Mutating a minibinder against a predicted thioesterase from Gammaproteobacteria

The target sequence is: MTYVDAISWDMLNPFIMPIKVLEPHTDRLGHTNNTTYLNWMEEVSWRHIDPLGMSWAAHEKLGKAMAITRTEVDYLAASHADDELYIGTWITACDGRLQSSRHFQIFRPADGKTIVRANSHYACIDMKSGKPTRMPKEFVEAHRKAMEAHGLTPAPD

The 81-residue starting binder is: RSLEELKKAIKELAKSFDDANLYNLKMFIEWFGDDDDFTSKKFYEHMFATIYLQLKNIGELKKYEKYFEKLEKAFEEFLKE

The two are predicted to dock like this:
């Protein structure tokens, strides 16, 4: 079997969402628009955490959210309409109090190329005031579950 | 049709999942609904590898062995086309 040799994810056990690139996703050069990748990163992040206890309803009930403070994106290759891609994501760090980090990789199976690598950094905020606030236990637990599935160790405390 | 048989085998495996430790994998394969547009052999090769490795990593390959063997056979037929 050769299918095992086709894996080229940066880390173990990502949460994965398949992507079909469509013409509306592309710019005048025929390349997937850079902002489209950011939209897919947001979508896969929500799909990842929603079933772990961080649904939108949970956010509303708790009055707290993980807000992005910084995102770093490397655009490594172009993608085009009809490309079939995977986006994989990992929660890579969580301090158990305020901050977490997430890694993204967009991968094209057809030629084995990584299209995008990115990292996002988050801080927990109170949704009403917008001020930094401590992560509720539900958020800490969701991050722990996600990191353990990736084979990563959450920060103590 | 071999692709349709592959998708059928994927759905049978997904329906057999009843373990909380498989939520990532269940979410992943449930995304492959009847109306998805994916057709590439390399795309499905990575999908199959993902299923295998995630089941192996949590020690569940034996639990789903019959479903996985059906999936593997359907996948091999798809690759021949």

The site centers on target strands bearing Phe15, Ile16, Pro18, Glu84, Tyr86 and Phe107. Around them lie the N-terminal loop, loops carrying Pro51 and Pro109, and a helix carrying Arg47. The binder faces this surface mainly with its second and third helices and their connecting loop. All structures and effects on binding are computed, not measured. Each variant is built on the current lead, initially the starting binder, and compared with it. Mutations always refer to the binder.

The first variant is F38L/H46Y/Q54A. Binder Phe38 rests against target Pro18, Ile19, Lys20 and Glu84, while Gln54 grazes the surface. Binder His46 lies against target Ile7, Tyr86, Phe107 and Pro109 and hydrogen-bonds to the Ala6 backbone. Adding these mutations should make binding much weaker. No reliable complex emerges, perhaps because two well-connected side chains change together.

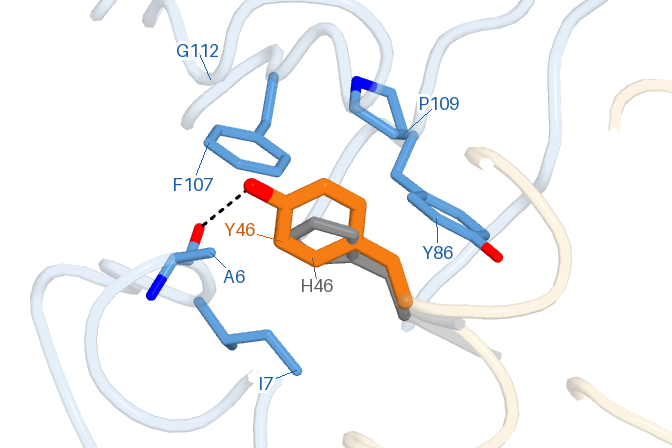
H46Y beside target Ala6, Tyr86 and Phe107, with the old side chain gray, the new one orange and target residues blue. The close-ups each come from a single predicted structure, whose polar contacts are dashed; the text counts only contacts that most of the models share.

In A49N/T50F, binder Ala49 starts against target Tyr3 and Ile7, and Thr50 only brushes Ile7 and Ile16. Introduce the pair and the prediction is improved binding, making this the current lead. Asn49 meets target Val4, Phe50 covers Pro14 and Ile16, and binder His46 now hydrogen-bonds to target Trp9. The ring plausibly fills hydrophobic space that threonine cannot reach, although the two mutations are not separated.

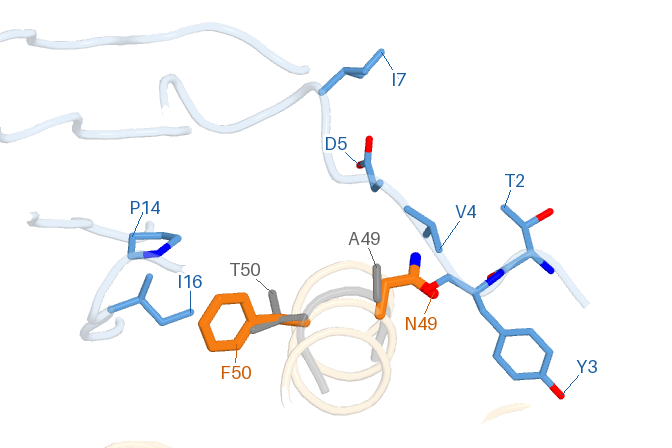
A49N/T50F near target Val4, Ile7, Pro14 and Ile16.

F38S/H46A/E72K replaces the binder's loop phenylalanine, the histidine bonded to target Trp9, and a glutamate bonded to target Tyr3. In the model, binding is impaired. Ser38 hydrogen-bonds to target Glu84, but the binder loop loses its backbone bonds to Lys20 and Glu84. Ala46 no longer reaches Trp9 or Phe107, and Lys72 scarcely meets Tyr3. One new bond probably cannot repay these losses.

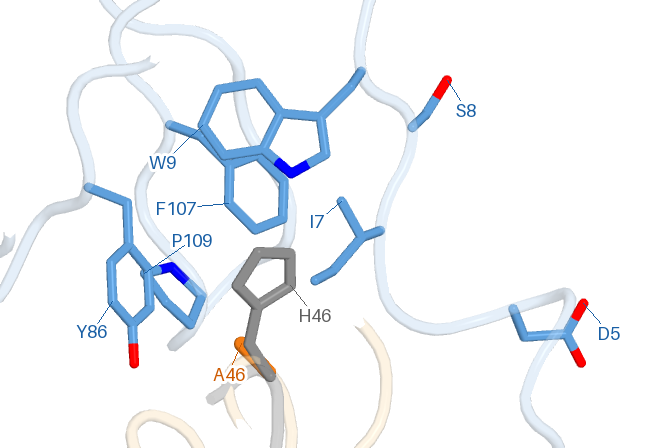
H46A among target Trp9, Tyr86, Phe107 and Pro109.

F38G/H46Q alters the binder residues lying over target Pro18 and Lys20 and beside Trp9 and Tyr86. Incorporating it is predicted to reduce affinity sharply. The model finds no dependable placement. Glycine may loosen the loop, and glutamine, though able to hydrogen-bond, offers no ring to its aromatic neighbors.

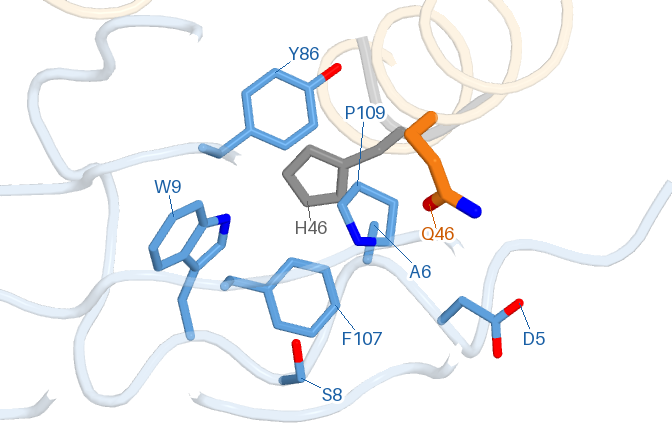
H46Q near target Trp9, Tyr86 and Phe107.

F43M/Q54N changes binder Phe43, which contacts target Pro18, Glu84 and Tyr86, and Gln54, which lies against Asn13. By the model's reckoning, this variant binds about as well as the current lead, which stays. Met43 preserves a backbone hydrogen bond to Tyr86 and exchanges Pro18 for Leu85 and Pro109, while Asn54 draws back from Asn13. A flexible hydrophobic chain appears acceptable in place of the ring.

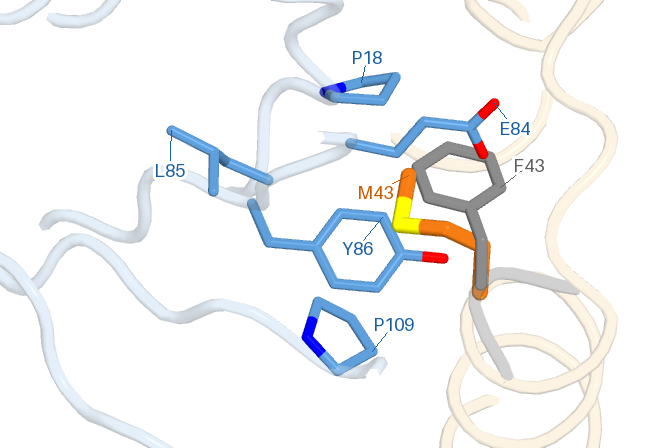
F43M with target Pro18, Glu84, Leu85, Tyr86 and Pro109.

H46Y/L53I replaces the binder histidine beside target Trp9 and Phe107, along with a leucine lacking any steady contact. Adding it should make binding weaker. Tyr46 retains a bond to Trp9 but loses Phe107, Ile53 meets target Asp5, and binder Phe50 slips off Pro14. The larger ring may fit this recess less well.

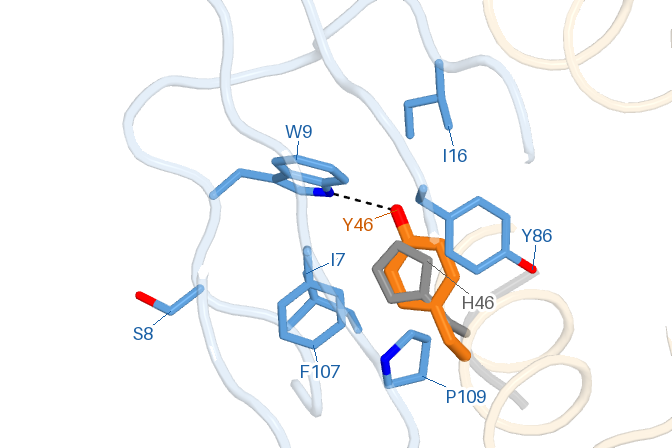
H46Y among target Ile7, Trp9, Tyr86 and Pro109.

Y23F/F43M changes binder Tyr23, which sits on target Pro51, and Phe43, which sits over Pro18, Glu84 and Tyr86. Introduce both and computed binding improves, so both are carried forward. Phe23 reaches target Leu52 as well as Pro51, and Met43 again extends to Leu85 and Pro109. Removing a hydroxyl may suit the nonpolar Pro51 patch. The earlier neutral result with F43M points toward Y23F, though Q54N could have masked a benefit there.

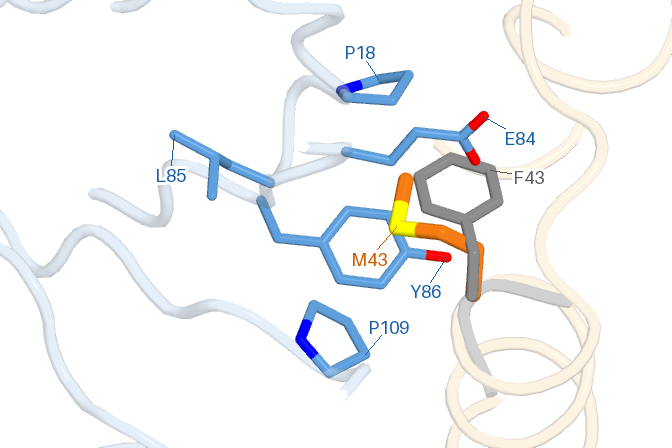
F43M beside target Glu84, Leu85, Tyr86 and Pro109.

M43Q/M47R/N57P removes binder Met43 from its place between target Glu84 and Pro109. Binder Met47 only skims target Tyr86, and Asn57 has no lasting partner. Predicted binding is severely impaired, with no trustworthy complex. Polar and charged groups may be costly near Tyr86, and proline may disrupt the binder's third helix.

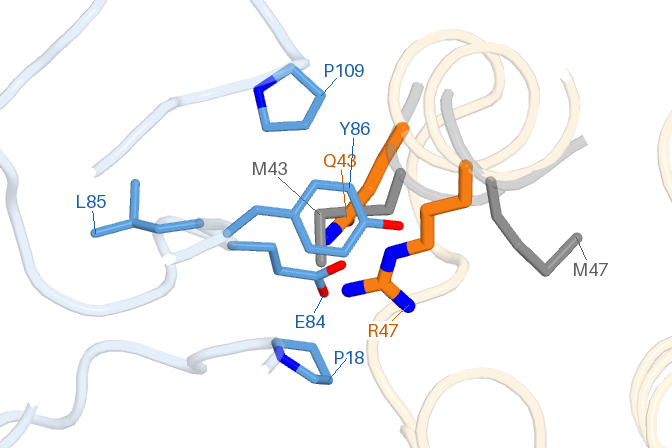
M43Q/M47R, laid onto the earlier design's pose, near target Glu84, Tyr86 and Pro109.

In D37I/T39F/K42P, binder Asp37 and Thr39 begin with backbone hydrogen bonds to target Lys20 and Glu84 respectively, and Lys42 lies against Pro109 and Ala110. Incorporating the three is expected to boost affinity greatly, and the variant becomes the current lead. Phe39 takes over contact with Pro18 from binder Phe38 and also meets Glu84, to which binder Ser40 gains a hydrogen bond. Ile37 has no steady partner, while Pro42 keeps the lysine's neighbors. Proline may stiffen the start of the helix while the loop repacks, but no single mutation can be credited.

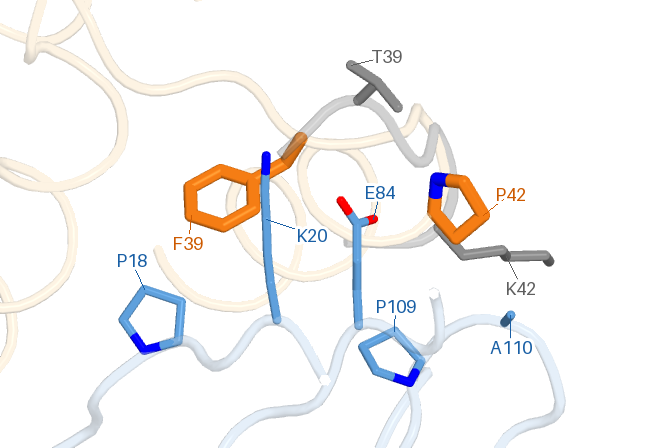
K42P/T39F with target Pro18, Glu84, Pro109 and Ala110.

F38S/M47A shortens two binder residues now marginal to the interface, Phe38 near target Lys20 and Glu84, and Met47 near Tyr86. The model rates it a far weaker binder than the current lead. Neither replacement gains a partner, binder Pro42 leaves target Pro109 and Ala110, and Met43 leaves Pro18. The original side chains may support the binder's own shape.

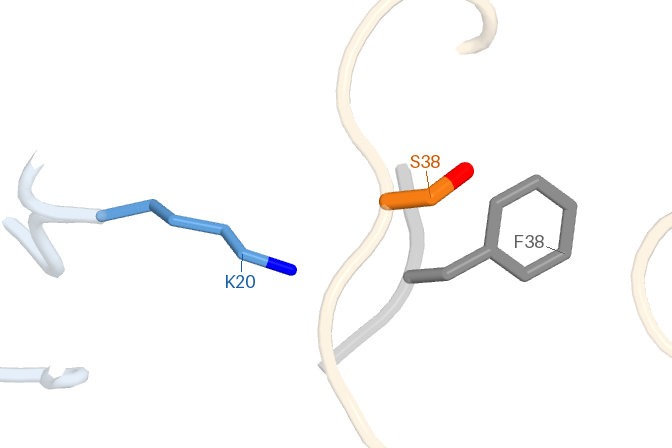
F38S near target Lys20.

Q54N/K80A changes binder Gln54, which just reaches target Asn13, and Lys80, which has no steady target contact. Adding it should make binding much weaker. Neither new residue engages the target, and the same Pro42 and Met43 contacts disappear. Local contacts do not explain so large an effect.

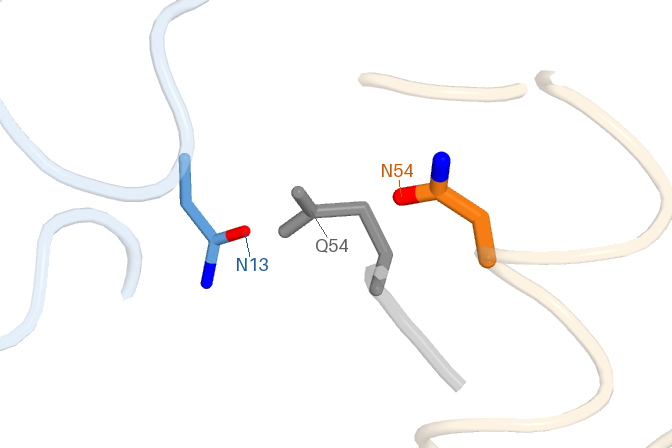
Q54N near target Asn13.

F28L/W31Q replaces binder Phe28, on target Ile16 and Tyr86, and Trp31, on Met17, Pro18 and Arg47. Introduce it and the model gives a steep decline in binding. Leu28 keeps its neighbors and adds Pro18, and Gln31 hydrogen-bonds to Arg47 and the Ile16 backbone. However, the binder shifts and Pro42 loses its contacts. The new bonds apparently cannot replace broad aromatic surfaces.

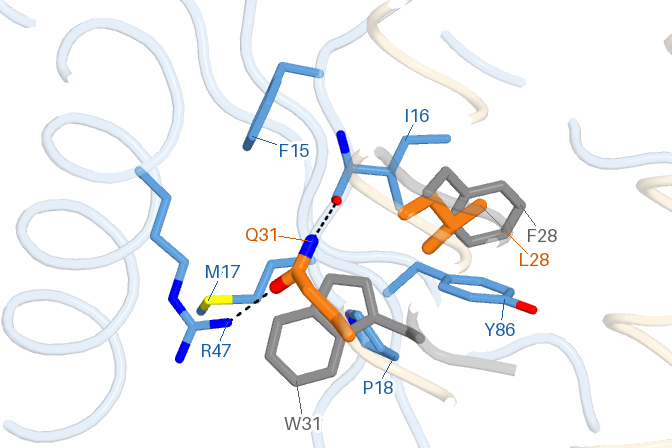
W31Q/F28L with target Ile16, Pro18, Arg47 and Tyr86.

F32M/Q54H alters binder Phe32, against target Tyr86, and Gln54, at the fringe of Asn13. Binding, as modelled, is strongly impaired. Met32 contacts Pro18 instead of Tyr86, His54 settles against Asn13, and Pro42 again disengages. Losing the pairing of two aromatic rings may contribute.

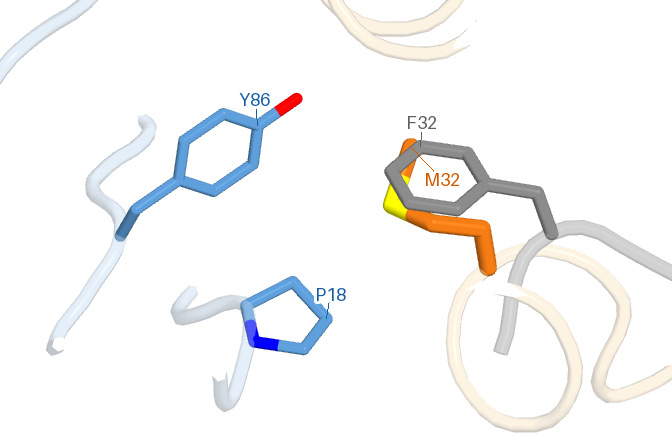
F32M near target Pro18 and Tyr86.

F48Y/F50W enlarges binder Phe48, which contacts target Met1 and Tyr3, and Phe50, which contacts Trp9, Pro14 and Ile16. Incorporating it is predicted to reduce affinity. Tyr48 loses both partners, Trp50 gains none, and the Pro42 contacts lapse. The extra bulk seems to offer nothing here.

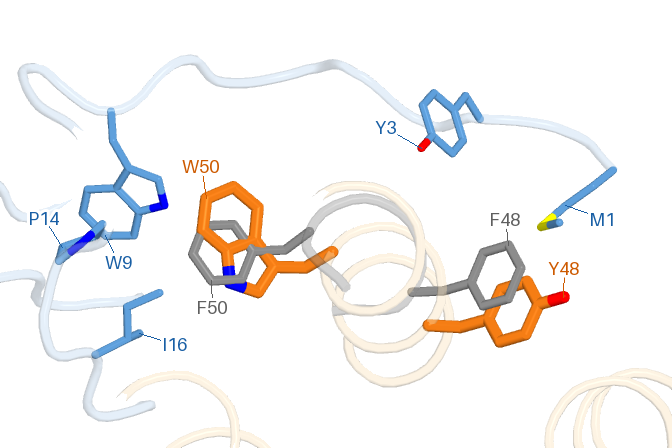
F50W/F48Y with target Met1, Tyr3, Trp9, Pro14 and Ile16.

L25F/E72A changes binder Leu25, in slight contact with target Asn13, and Glu72, hydrogen-bonded to Tyr3. By the model's reckoning, this is a much weaker binder than the current lead. Neither replacement holds a target contact, and Pro42 pulls away. Losing the Tyr3 bond may matter, as may crowding within the binder from Phe25.

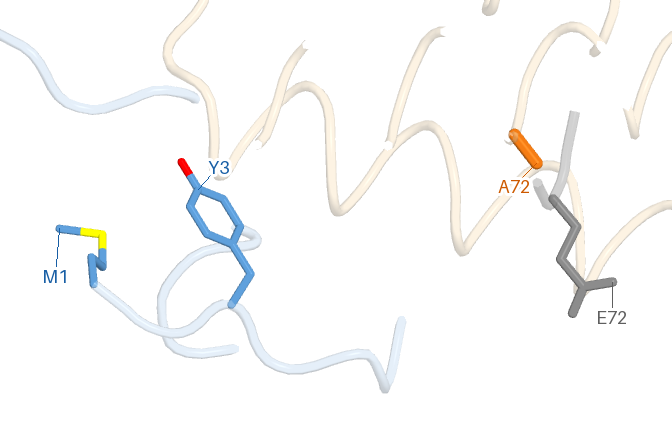
E72A near target Met1 and Tyr3.

M43I/N57K replaces binder Met43, now spanning target Pro18, Glu84, Leu85, Tyr86 and Pro109, and Asn57, which grazes Leu12. Adding it should make binding far weaker. Ile43 retains only Glu84 and Pro109, losing the backbone bond to Tyr86, while Lys57 stays peripheral. A short, branched side chain probably fits less well than either methionine or phenylalanine.

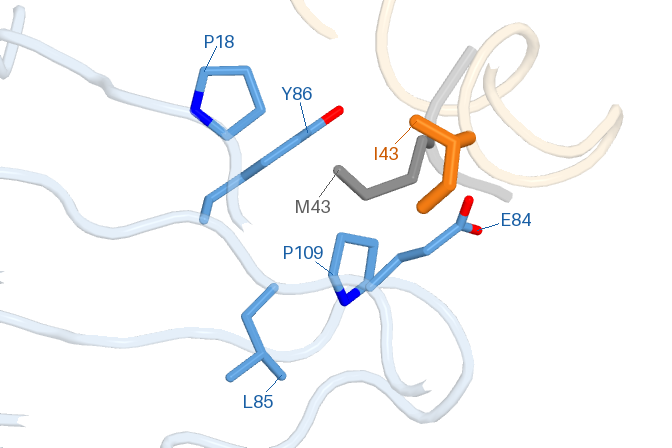
M43I among target Pro18, Glu84, Tyr86 and Pro109.

E30L/H46A/L53K alters binder Glu30, which has no steady partner, His46, against target Trp9, Tyr86, Phe107 and Pro109, and Leu53, against Asp5. Introduce these and predicted binding declines heavily. Leu30 finds no partner, Ala46 gives up Trp9 and Phe107, and Lys53 hardly reaches Asp5 despite its opposite charge. An underfilled recess at position 46 is a likely contributor.

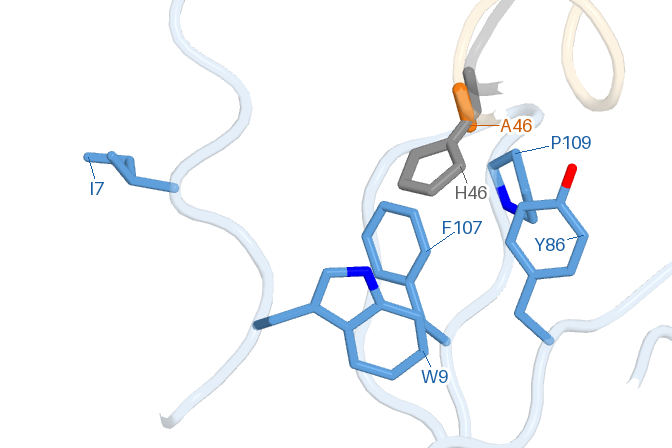
H46A with target Trp9, Tyr86, Phe107 and Pro109.

F23W/N24Y enlarges binder Phe23, on target Pro51, and Asn24, which contacts Pro14 and Phe15 and hydrogen-bonds to the Asn13 backbone. Computed binding is greatly impaired. Trp23 adds Phe15 and Leu52, and Tyr24 reaches Ala149 and His150 and bonds to His48. Yet the Asn13 bond goes, as do the Pro42 contacts, so a wider footprint may come at the expense of fit. Because the Pro42 loss recurs with such different mutations, it may also reflect a delicately balanced pose in the current lead.

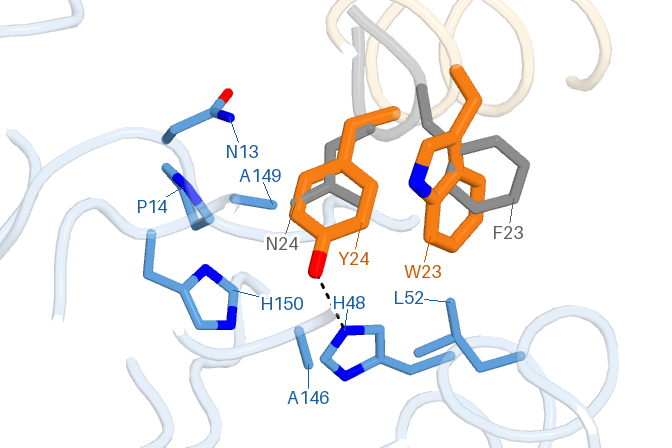
N24Y/F23W near target Asn13, His48, Leu52 and His150.

The best design overall carries Y23F/D37I/T39F/K42P/F43M/A49N/T50F. Its interface is modelled with confidence, and it is predicted to bind far better than the starting binder.

Its sequence is: RSLEELKKAIKELAKSFDDANLFNLKMFIEWFGDDDIFFSKPMYEHMFNFIYLQLKNIGELKKYEKYFEKLEKAFEEFLKE

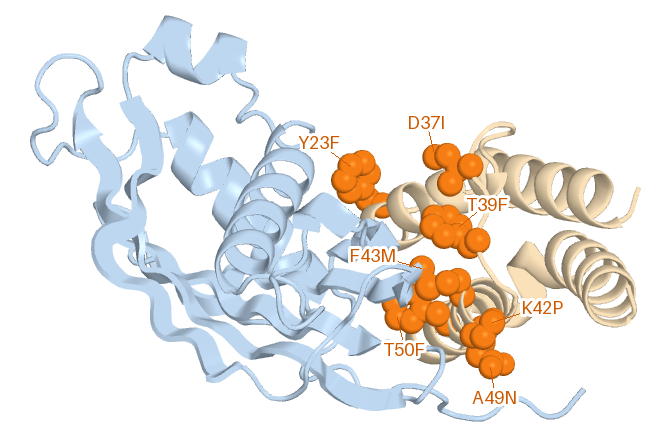
The final complex, with the target pale blue, the binder pale orange and side chains that differ from the start as orange spheres.

The predictions favor close hydrophobic coverage of the target's strands, although combined mutations leave individual contributions uncertain. Binder Phe28, Trp31, Phe32 and Phe39 supply rings over target Ile16, Pro18 and Tyr86, with Phe50 covering Trp9, Pro14 and Ile16. Binder position 43 suits methionine or phenylalanine with its backbone bonded to target Tyr86. Position 46 suits histidine beside target Trp9 and Phe107, as every variant replacing it fares worse. At the edges, the favored binder residues are Phe23 on target Pro51, Pro42 on Pro109 and Ala110, and Phe48 on Met1 and Tyr3. Binder Asn24, Ser40 and Glu72 provide hydrogen bonds to target Asn13, Glu84 and Tyr3 respectively.

The predictions argue against trading central rings for smaller or polar groups, placing isoleucine or glutamine at binder position 43, and enlarging positions 23, 24, 48 and 50 beyond their final residues merely to add surface. They also counsel care with binder residues such as Phe38 and Met47, which make little target contact but may hold the binding face in shape.